Engineer: The target is a DUF2321 domain-containing protein from Gammaproteobacteria, possibly just one domain of it: MGHYDIQQVCLNGHQVTANYSSSPEFTRDFCATCGEKTITRCPSCNHHIPGEYQVSGAFYVGTTDTPEYCEHCGAAFP

The starting binder is an 84-residue minibinder: MLKKLKLIEKAKRINEKYEDIFKKKAKKSPKKIFVFVAEDFKKVEKIAKELGLESEIFDFEDGIQAMLFFDEDNPMVVFFEKEN

The two are predicted to dock like this:
């Protein structure tokens, strides 16, 4: 079974990284696009925002969308 | 490094061409098929054993093969170079 990394987004909805755990060098406290604070967890239920889907032994080839809604509680992201 | 980048580029081109076919073979017409590359068939075989999913293998030009894994939630295709 595969698993998800963590996605970091800013409060204006810009994706900072989809590889928060696997590539911490790309994380930022503030968005490079707009300067807003970044998050890694749903503000409503505090569960991590899912990042890149990963399978041991293979390398993901694609993009990871920033979700509009939390998969755990259904709240809309800002 | 350079060999991996070339495989990634080939996998992207093949997936663009055949994505509709992969989606038709996957259950429940998925919105997205997760695309991966692996070093060789042995890596893909190990993934297949660990996942235990139904799968189908495809042959493409340029020595590329792919294995499509049929998962209801996360269907995926893994591209790799064909062994001689």
């Amino acid at each position: 079974m595969g698993h998800y990394d963590i996605q970091q987004v800013c409060l204006n909805g810009h994706q900072v990284t989809a590889n928060y755990s696997s590539s911490p060098e790309f994380t930022r406290d503030f968005c490079a696009t707009c300067g807003e604070k970044t998050i890694t967890r749903c503000p409503s239920c505090n569960h991590h925002i899912p990042g890149e889907y990963q399978v041991s032994g293979a390398f993901y080839v694609g993009t990871t969308d920033t979700p509009e809604y939390c998969e755990h509680c259904g709240a809309a992201f800002p | 490094m350079l060999k991996k980048l070339k495989l990634i580029e080939k996998a992207k081109r093949i997936n663009e061409k055949y994505e509709d076919i992969f989606k038709k073979k996957a259950k429940k017409s998925p919105k997205k098929i997760f695309v991966f590359v692996a070093e060789d068939f042995k890596k893909v075989e190990k993934i297949a054993k660990e996942l235990g999913l139904e799968s189908e293998i495809f042959d493409f030009e340029d020595g590329i093969q792919a294995m499509l894994f049929f998962d209801e939630d996360n269907p995926m295709v893994v591209f790799f170079e064909k062994e001689n």

Where do they meet?

Analyst: Mainly along the target's Tyr53 to Thr63, two short strands and their adjoining loops, with its Met1 and Tyr4 also involved. The binder's first strand pairs with this stretch through backbone hydrogen bonds, from Val35 to target Val61 and from Val37 to target Phe59. Binder Phe34 and Phe36 rest against target Tyr53 and Tyr60, and two helices and nearby loops add contacts. Every structure and outcome here is computed, with nothing measured.

Engineer: Round one changes the binder's lysine 32 to asparagine, phenylalanine 36 to glutamine and leucine 51 to isoleucine. What happens?

Analyst: Computed binding goes down sharply, and no reliable pose emerges. Phe36 normally touches target Tyr53, Gln54, Val55 and Ala58 through Tyr60. Polar glutamine probably suits that largely hydrophobic patch poorly, though the other replacements may contribute. The start remains the incumbent.

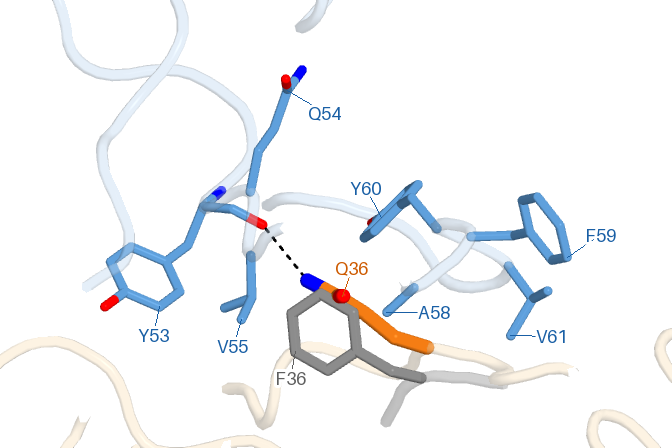
Phenylalanine 36 to glutamine near target Tyr53, Val55 and Tyr60, with the old side chain gray, the new one orange and target residues blue. Throughout, dashed lines are the polar contacts of just the one model drawn; a bond that most other predictions lack is treated as absent in the text.

Engineer: What about valine 35 to proline, lysine 43 to threonine and leucine 51 to methionine?

Analyst: Computed binding goes up, and this becomes the incumbent. Pro35 keeps the backbone bond to target Val61, as its carbonyl can still accept one, and extends its packing to target Tyr60 and Gly62. Its ring may also stiffen the strand. On the second helix, Thr43 settles against target Gly57, while Met51 keeps leucine's contact with target Met1. Some packing by binder Ile8, Val37 and Ile47 is lost, and no single replacement can claim the gain.

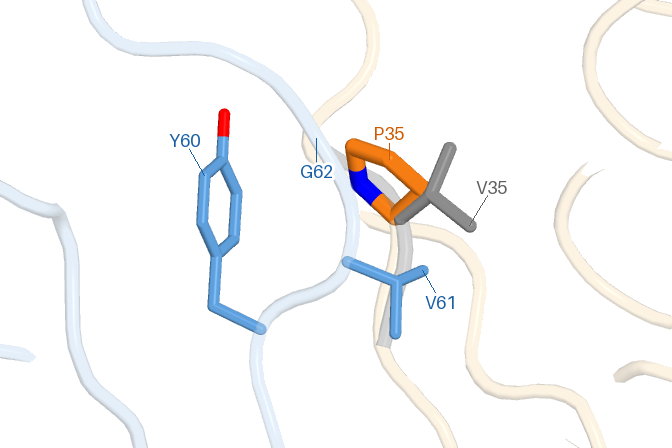
Valine 35 to proline beside target Tyr60, Val61 and Gly62.

Engineer: Next come phenylalanine 34 to methionine, proline 35 to valine and alanine 66 to glycine.

Analyst: That is expected to be a weaker binder. Met34 still reaches target Tyr53 and Tyr60, but Val35 gives up proline's wider packing, and binder Lys32 loses its hydrogen bonds to target Tyr60 and Thr63. Position 66 has no lasting target contact, though glycine could loosen its strand.

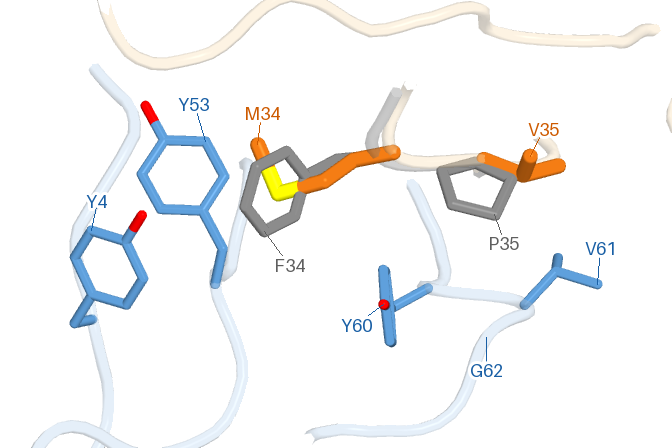
Proline 35 to valine and phenylalanine 34 to methionine, with target Tyr53, Tyr60 and Val61.

Engineer: And lysine 32 to isoleucine, isoleucine 47 to phenylalanine and asparagine 74 to histidine?

Analyst: Computed binding is essentially unchanged, so the incumbent stays. Ile32 cannot make lysine's side-chain hydrogen bonds, and Phe47 packs against target Val55 as isoleucine does. In a loop, His74 preserves asparagine's hydrogen bond to target Tyr4 and adds packing there. Either Lys32's bonds matter little or gains offset their loss.

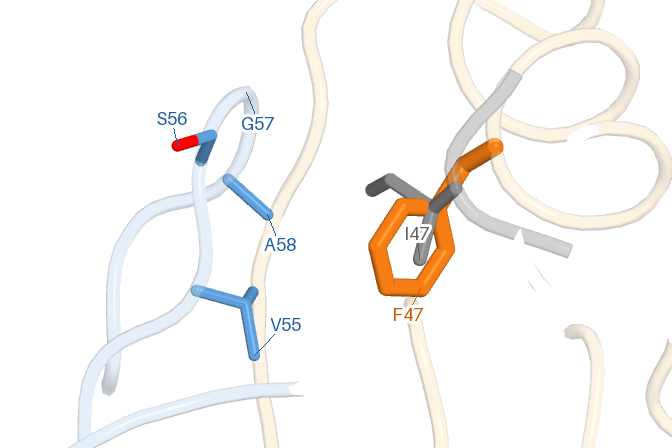
Isoleucine 47 to phenylalanine by target Val55 through Ala58.

Engineer: Round five has phenylalanine 34 to methionine, aspartate 71 to proline and asparagine 74 to isoleucine.

Analyst: Computed binding goes down. Met34 holds target Tyr53 but loses Tyr60, Ile74 cannot hydrogen-bond to target Tyr4, and position 71 remains marginal. As in round three, binder Lys32's bonds vanish and Phe36 leaves target Gln54, suggesting that the ring at 34 helps seat its neighbours.

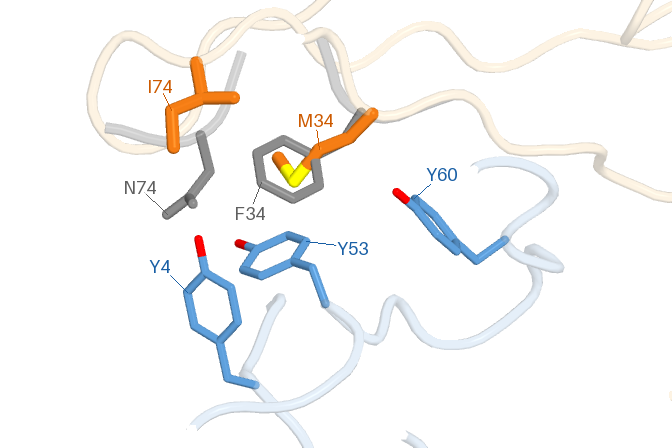
Phenylalanine 34 to methionine and asparagine 74 to isoleucine, with target Tyr4, Tyr53 and Tyr60.

Engineer: How do phenylalanine 34 to isoleucine, valine 37 to glutamine and methionine 51 to leucine fare?

Analyst: A much weaker binder is expected, with no dependable placement. Leu51 is already compatible with a pose in the starting design, so suspicion falls on the strand. It loses a ring against the target's tyrosines and gains a polar group where valine meets target Val61.

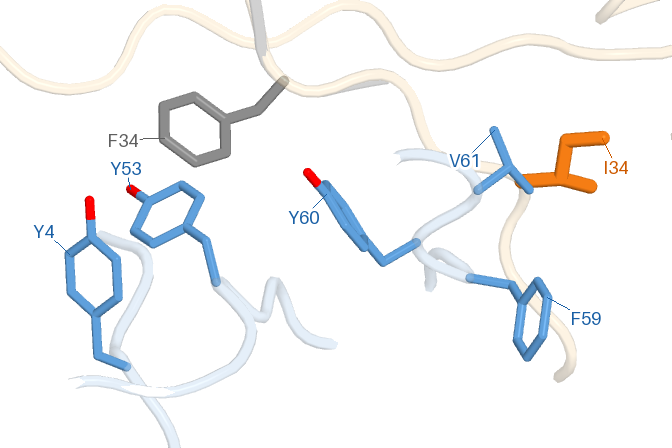
Phenylalanine 34 to isoleucine, overlaid on the earlier pose near target Tyr53 and Tyr60.

Engineer: Then phenylalanine 34 to methionine, proline 35 to tryptophan and phenylalanine 36 to alanine?

Analyst: Computed binding goes down steeply, and the complex is too uncertain to read. Alanine cannot cover the surface that Phe36 does, and tryptophan may be too bulky for proline's place beside target Val61.

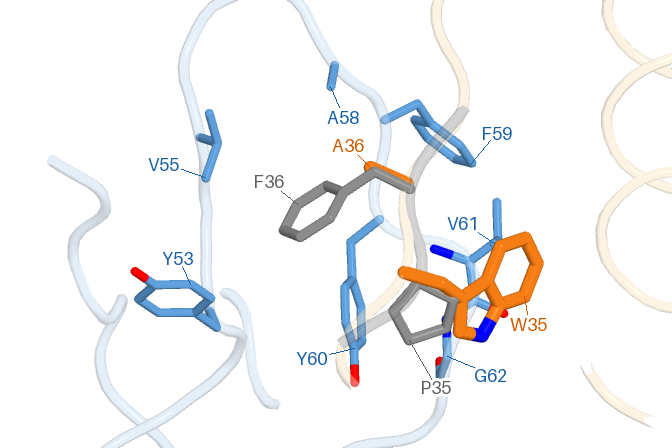
Phenylalanine 36 to alanine and proline 35 to tryptophan, overlaid on the earlier pose by target Tyr53, Tyr60 and Val61.

Engineer: Round eight changes the binder's methionine 1 to glutamine, glutamate 9 to lysine and isoleucine 21 to glutamate.

Analyst: This is expected to be a stronger binder, and it becomes the incumbent. These positions, at the chain's start and in the first helix, make no steady target contact before or after, so contacts don't explain it. An effect on the binder's own fold is conceivable.

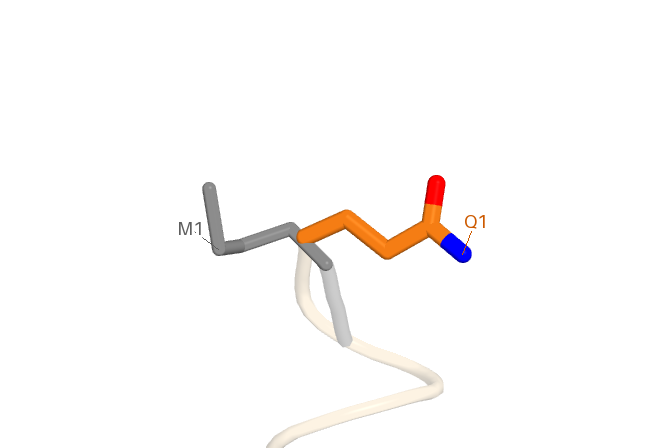
The binder's methionine 1 to glutamine, with no target residue near enough to draw.

Engineer: What follows from proline 35 to tryptophan, phenylalanine 36 to isoleucine and valine 37 to leucine?

Analyst: Computed binding goes down a long way, leaving no trustworthy pose. All three residues remain hydrophobic, which suggests the strand lying along target Phe59 to Val61 needs particular shapes as well as nonpolar surface.

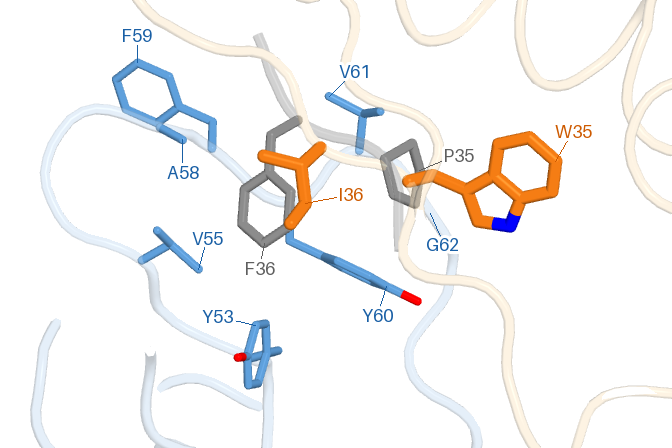
Phenylalanine 36 to isoleucine and proline 35 to tryptophan, with target Tyr53 and Phe59 through Val61.

Engineer: Take isoleucine 8 to valine, phenylalanine 36 to tryptophan and methionine 76 to isoleucine.

Analyst: It is expected to be a far weaker binder. Trp36 keeps most of phenylalanine's partners but misses target Gln54. The shorter Val8 loses target Phe59 and only grazes Val61, and Ile76, on the fourth strand, loses target Val55. Binder Phe34 also leaves target Tyr53, perhaps displaced by the larger ring. A new salt bridge from binder Lys32 to target Asp65 does not compensate.

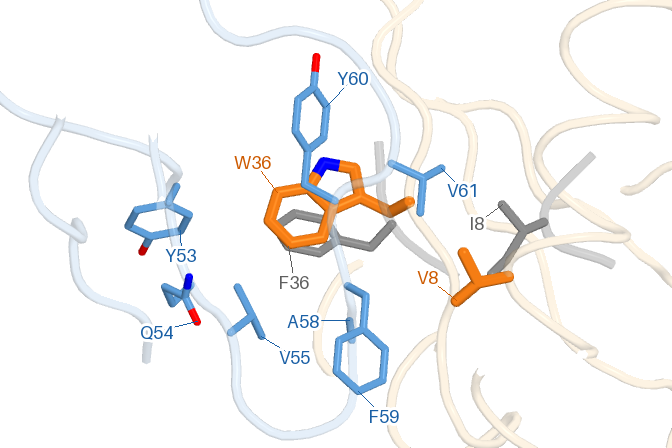
Phenylalanine 36 to tryptophan and isoleucine 8 to valine, with target Tyr53 through Val55 and Ala58 through Val61.

Engineer: And phenylalanine 34 to lysine, proline 35 to threonine and phenylalanine 36 to leucine?

Analyst: Computed binding goes down heavily, without a credible pose. Both rings facing target Tyr53 and Tyr60 are gone, and a flexible charged chain and a smaller leucine probably cannot match their broad, flat surfaces.

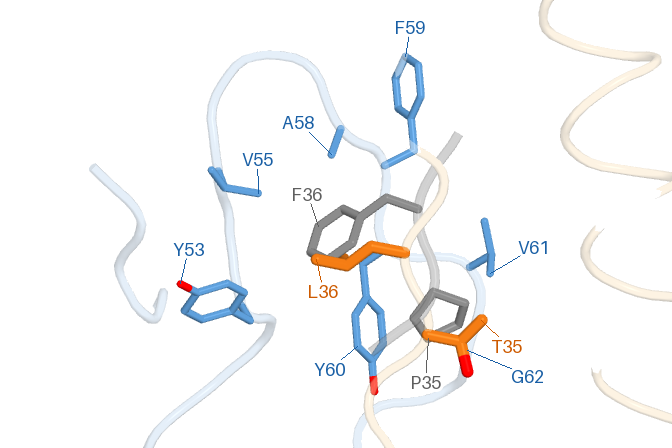
Phenylalanine 36 to leucine and proline 35 to threonine, with target Tyr53, Tyr60 and Val61.

Engineer: Round twelve brings isoleucine 8 to valine, phenylalanine 36 to tyrosine and asparagine 74 to phenylalanine.

Analyst: A weaker binder is expected. Tyr36 hydrogen-bonds to target Tyr53's backbone, but no longer packs against that residue or Gln54, and binder Phe34 loses target Tyr53 too. Phe74 gives up the bond to target Tyr4, and Val8 only brushes its partners. The added hydrogen bond apparently falls short of repaying these losses.

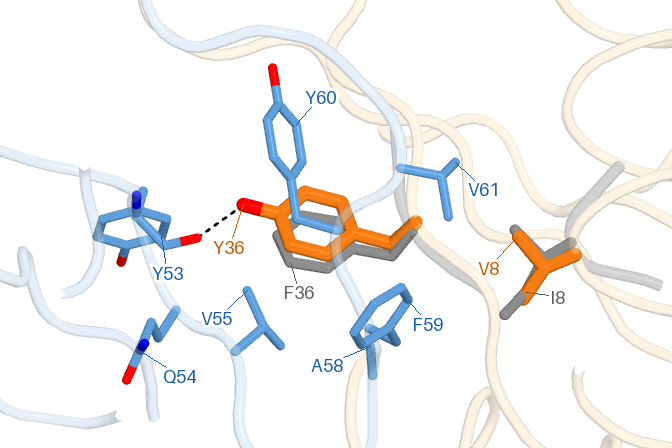
Phenylalanine 36 to tyrosine and isoleucine 8 to valine, with target Tyr53, Gln54, Phe59 and Val61.

Engineer: What of phenylalanine 34 to isoleucine, proline 35 to glutamate and glutamate 50 to isoleucine?

Analyst: Computed binding goes down sharply. Ile34 still touches target Tyr53 and Tyr60, and Glu35 keeps the backbone bond but loses packing with target Tyr60 and Gly62. Ile50 hardly reaches target Met1. These modest shifts don't fully explain the drop, though a charge against target Val61 could be costly.

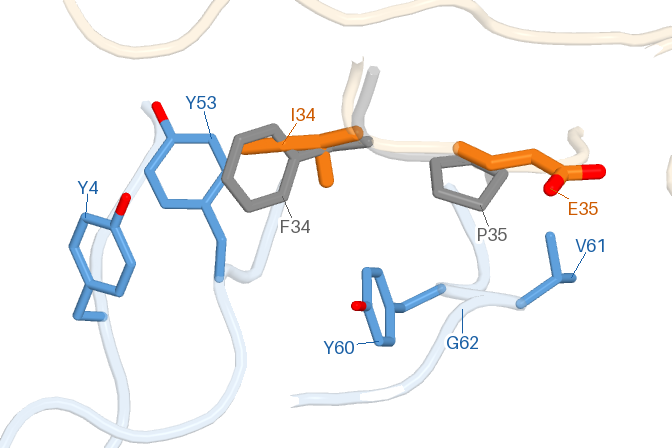
Proline 35 to glutamate and phenylalanine 34 to isoleucine, with target Tyr53 and Tyr60 through Gly62.

Engineer: Now lysine 32 to histidine, phenylalanine 34 to tyrosine and asparagine 74 to arginine.

Analyst: Computed binding goes down, although most contacts survive. His32 bonds to target Tyr60 but not Thr63, Tyr34 keeps phenylalanine's partners, and Arg74 bonds to and packs against target Tyr4. Round four tolerates losing the Thr63 bond, so the contacts offer no clear cause.

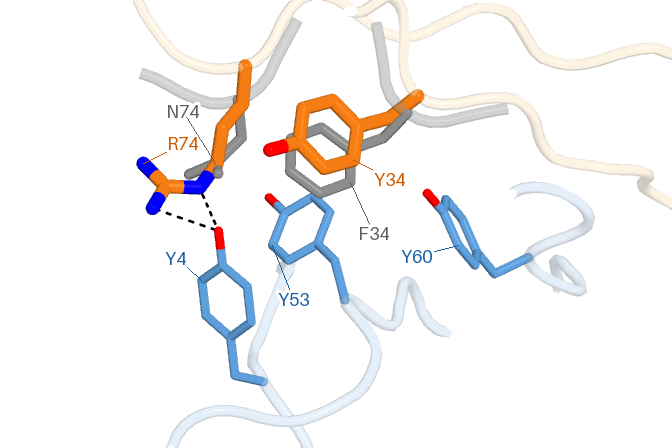
Phenylalanine 34 to tyrosine and asparagine 74 to arginine, with target Tyr4, Tyr53 and Tyr60.

Engineer: How about proline 35 to arginine, valine 37 to lysine and asparagine 74 to valine?

Analyst: The variant is expected to be a much weaker binder and has no convincing pose. Long, positively charged chains replace compact residues that meet target Val61, probably a poor match, and valine cannot supply the side-chain bond to target Tyr4.

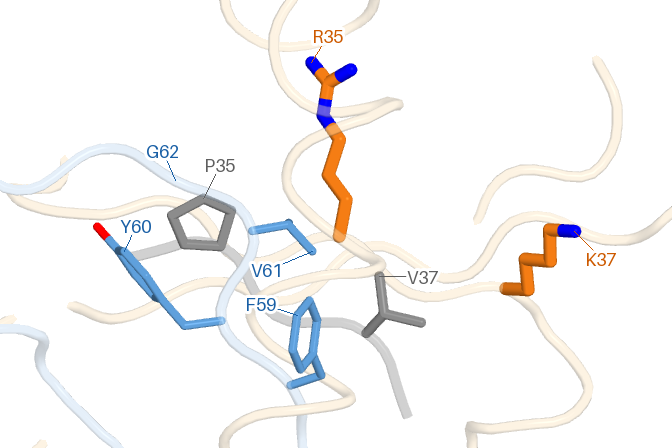
Proline 35 to arginine and valine 37 to lysine, overlaid on the earlier pose along target Phe59 through Gly62.

Engineer: Round sixteen is proline 35 to methionine, phenylalanine 36 to isoleucine and methionine 76 to leucine.

Analyst: Computed binding goes down greatly, with the placement unresolved. As in round nine, the strand loses both proline and the ring at 36, a plausible cause. Whether Leu76 could keep methionine's contact with target Val55 is unknown.

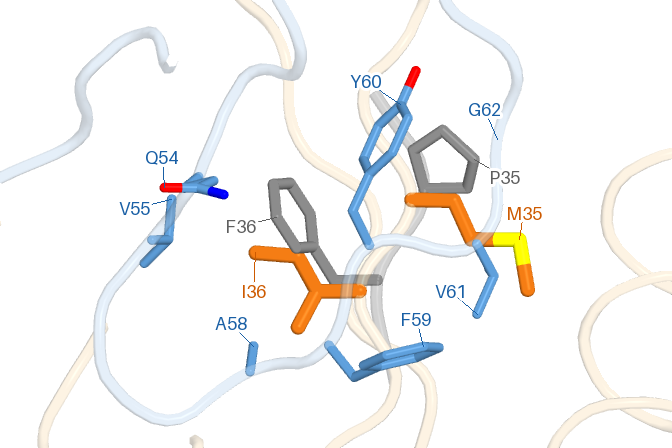
Phenylalanine 36 to isoleucine and proline 35 to methionine, overlaid on the earlier pose near target Val55, Tyr60 and Val61.

Engineer: And threonine 43 to lysine, isoleucine 47 to methionine and phenylalanine 80 to tryptophan?

Analyst: Computed binding goes up, making this the incumbent. Lys43, the starting residue restored, packs against target Ser56 instead of Gly57. Met47 trades target Val55 for Met1 and Ser56, perhaps helped by its flexible reach. Binder Glu39 gains a backbone bond to target Gly57 and packs against Ala58, while binder Val37 regains packing with target Phe59, so the pairing appears to lengthen. Trp80 makes no steady target contact, and the individual contributions cannot be separated.

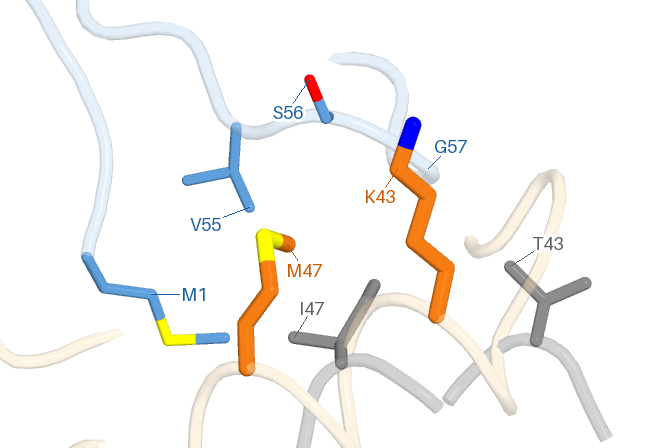
Isoleucine 47 to methionine and threonine 43 to lysine, with the old binder overlaid on the new pose by target Met1, Val55, Ser56 and Gly57.

Engineer: Next are lysine 12 to valine, aspartate 71 to phenylalanine and methionine 76 to isoleucine.

Analyst: A far weaker binder is expected, with no reliable pose despite an unedited first strand. In the incumbent, Lys12 lies against target Val61 and Met76 against target Met1 and Val55, and shorter, branched replacements may not reach. Phe71 also puts a large hydrophobic group in a peripheral loop.

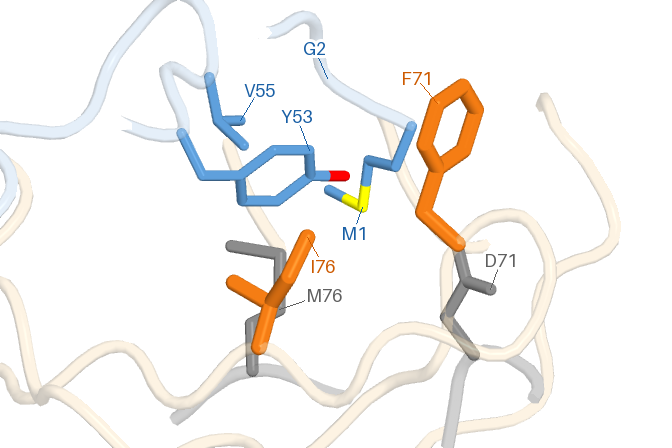
Methionine 76 to isoleucine and aspartate 71 to phenylalanine, overlaid on the earlier pose near target Met1, Tyr53 and Val55.

Engineer: What about proline 35 to phenylalanine, phenylalanine 36 to leucine and phenylalanine 41 to tryptophan?

Analyst: Computed binding goes down steeply, and no pose is dependable. Neighbouring strand side chains point opposite ways, so a ring at 35 is unlikely to replace the one removed from 36. Phe41 only skims target Gly57, and tryptophan's effect there is unclear.

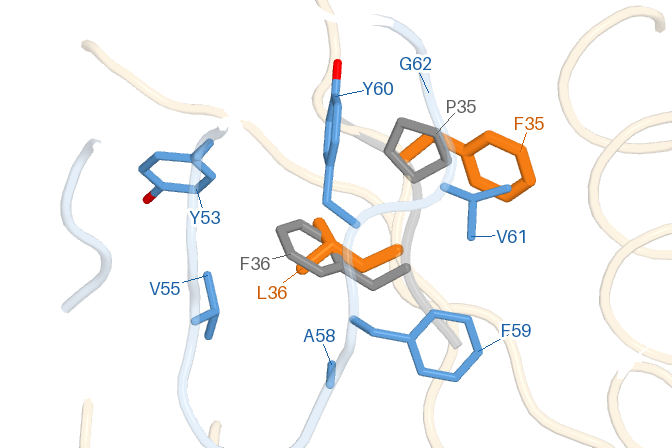
Phenylalanine 36 to leucine and proline 35 to phenylalanine, with target Tyr53, Val55, Tyr60 and Val61.

Engineer: Which design comes out best overall?

Analyst: The one from round seventeen, which is expected to be a much stronger binder than the start and has a confidently predicted interface. It carries forward Gln1, Lys9, Glu21, Pro35, Met47, Met51 and Trp80: QLKKLKLIKKAKRINEKYEDEFKKKAKKSPKKIFPFVAEDFKKVEKMAKEMGLESEIFDFEDGIQAMLFFDEDNPMVVFWEKEN

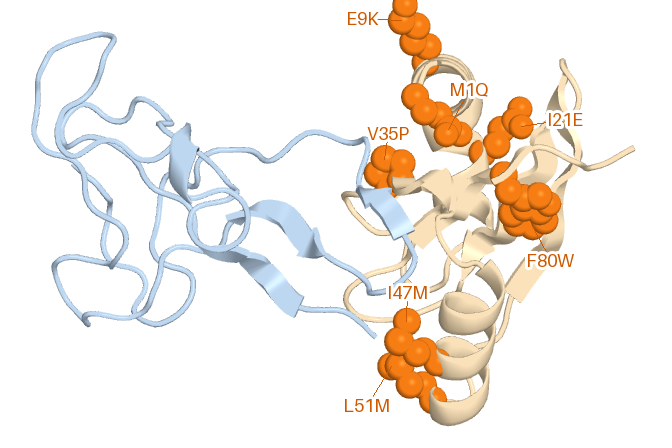
The whole final complex, with the target pale blue, the binder pale orange and side chains that differ from the start as orange spheres.

Engineer: So what does this target want from a binder?

Analyst: The predictions favor a strand and following loop that pair backbone to backbone with target Gly57, Phe59 and Val61. On that strand they favor phenylalanines at 34 and 36 against target Tyr53 and Tyr60, with compact, nonpolar Pro35 and Val37 against target Val61. Around it, they favor Ile8 and Lys12 reaching target Val61, methionines at 47, 51 and 76 gathered around target Met1, and a side chain at 74 able to hydrogen-bond to target Tyr4. Binder Lys32's hydrogen bonds look more negotiable.

They disfavor replacing either phenylalanine, even with another aromatic, putting bulk or charge at 35 or 37, and shortening the side chains at 8, 12 or 76. Since every round changes several residues together, these preferences are inferences from combinations.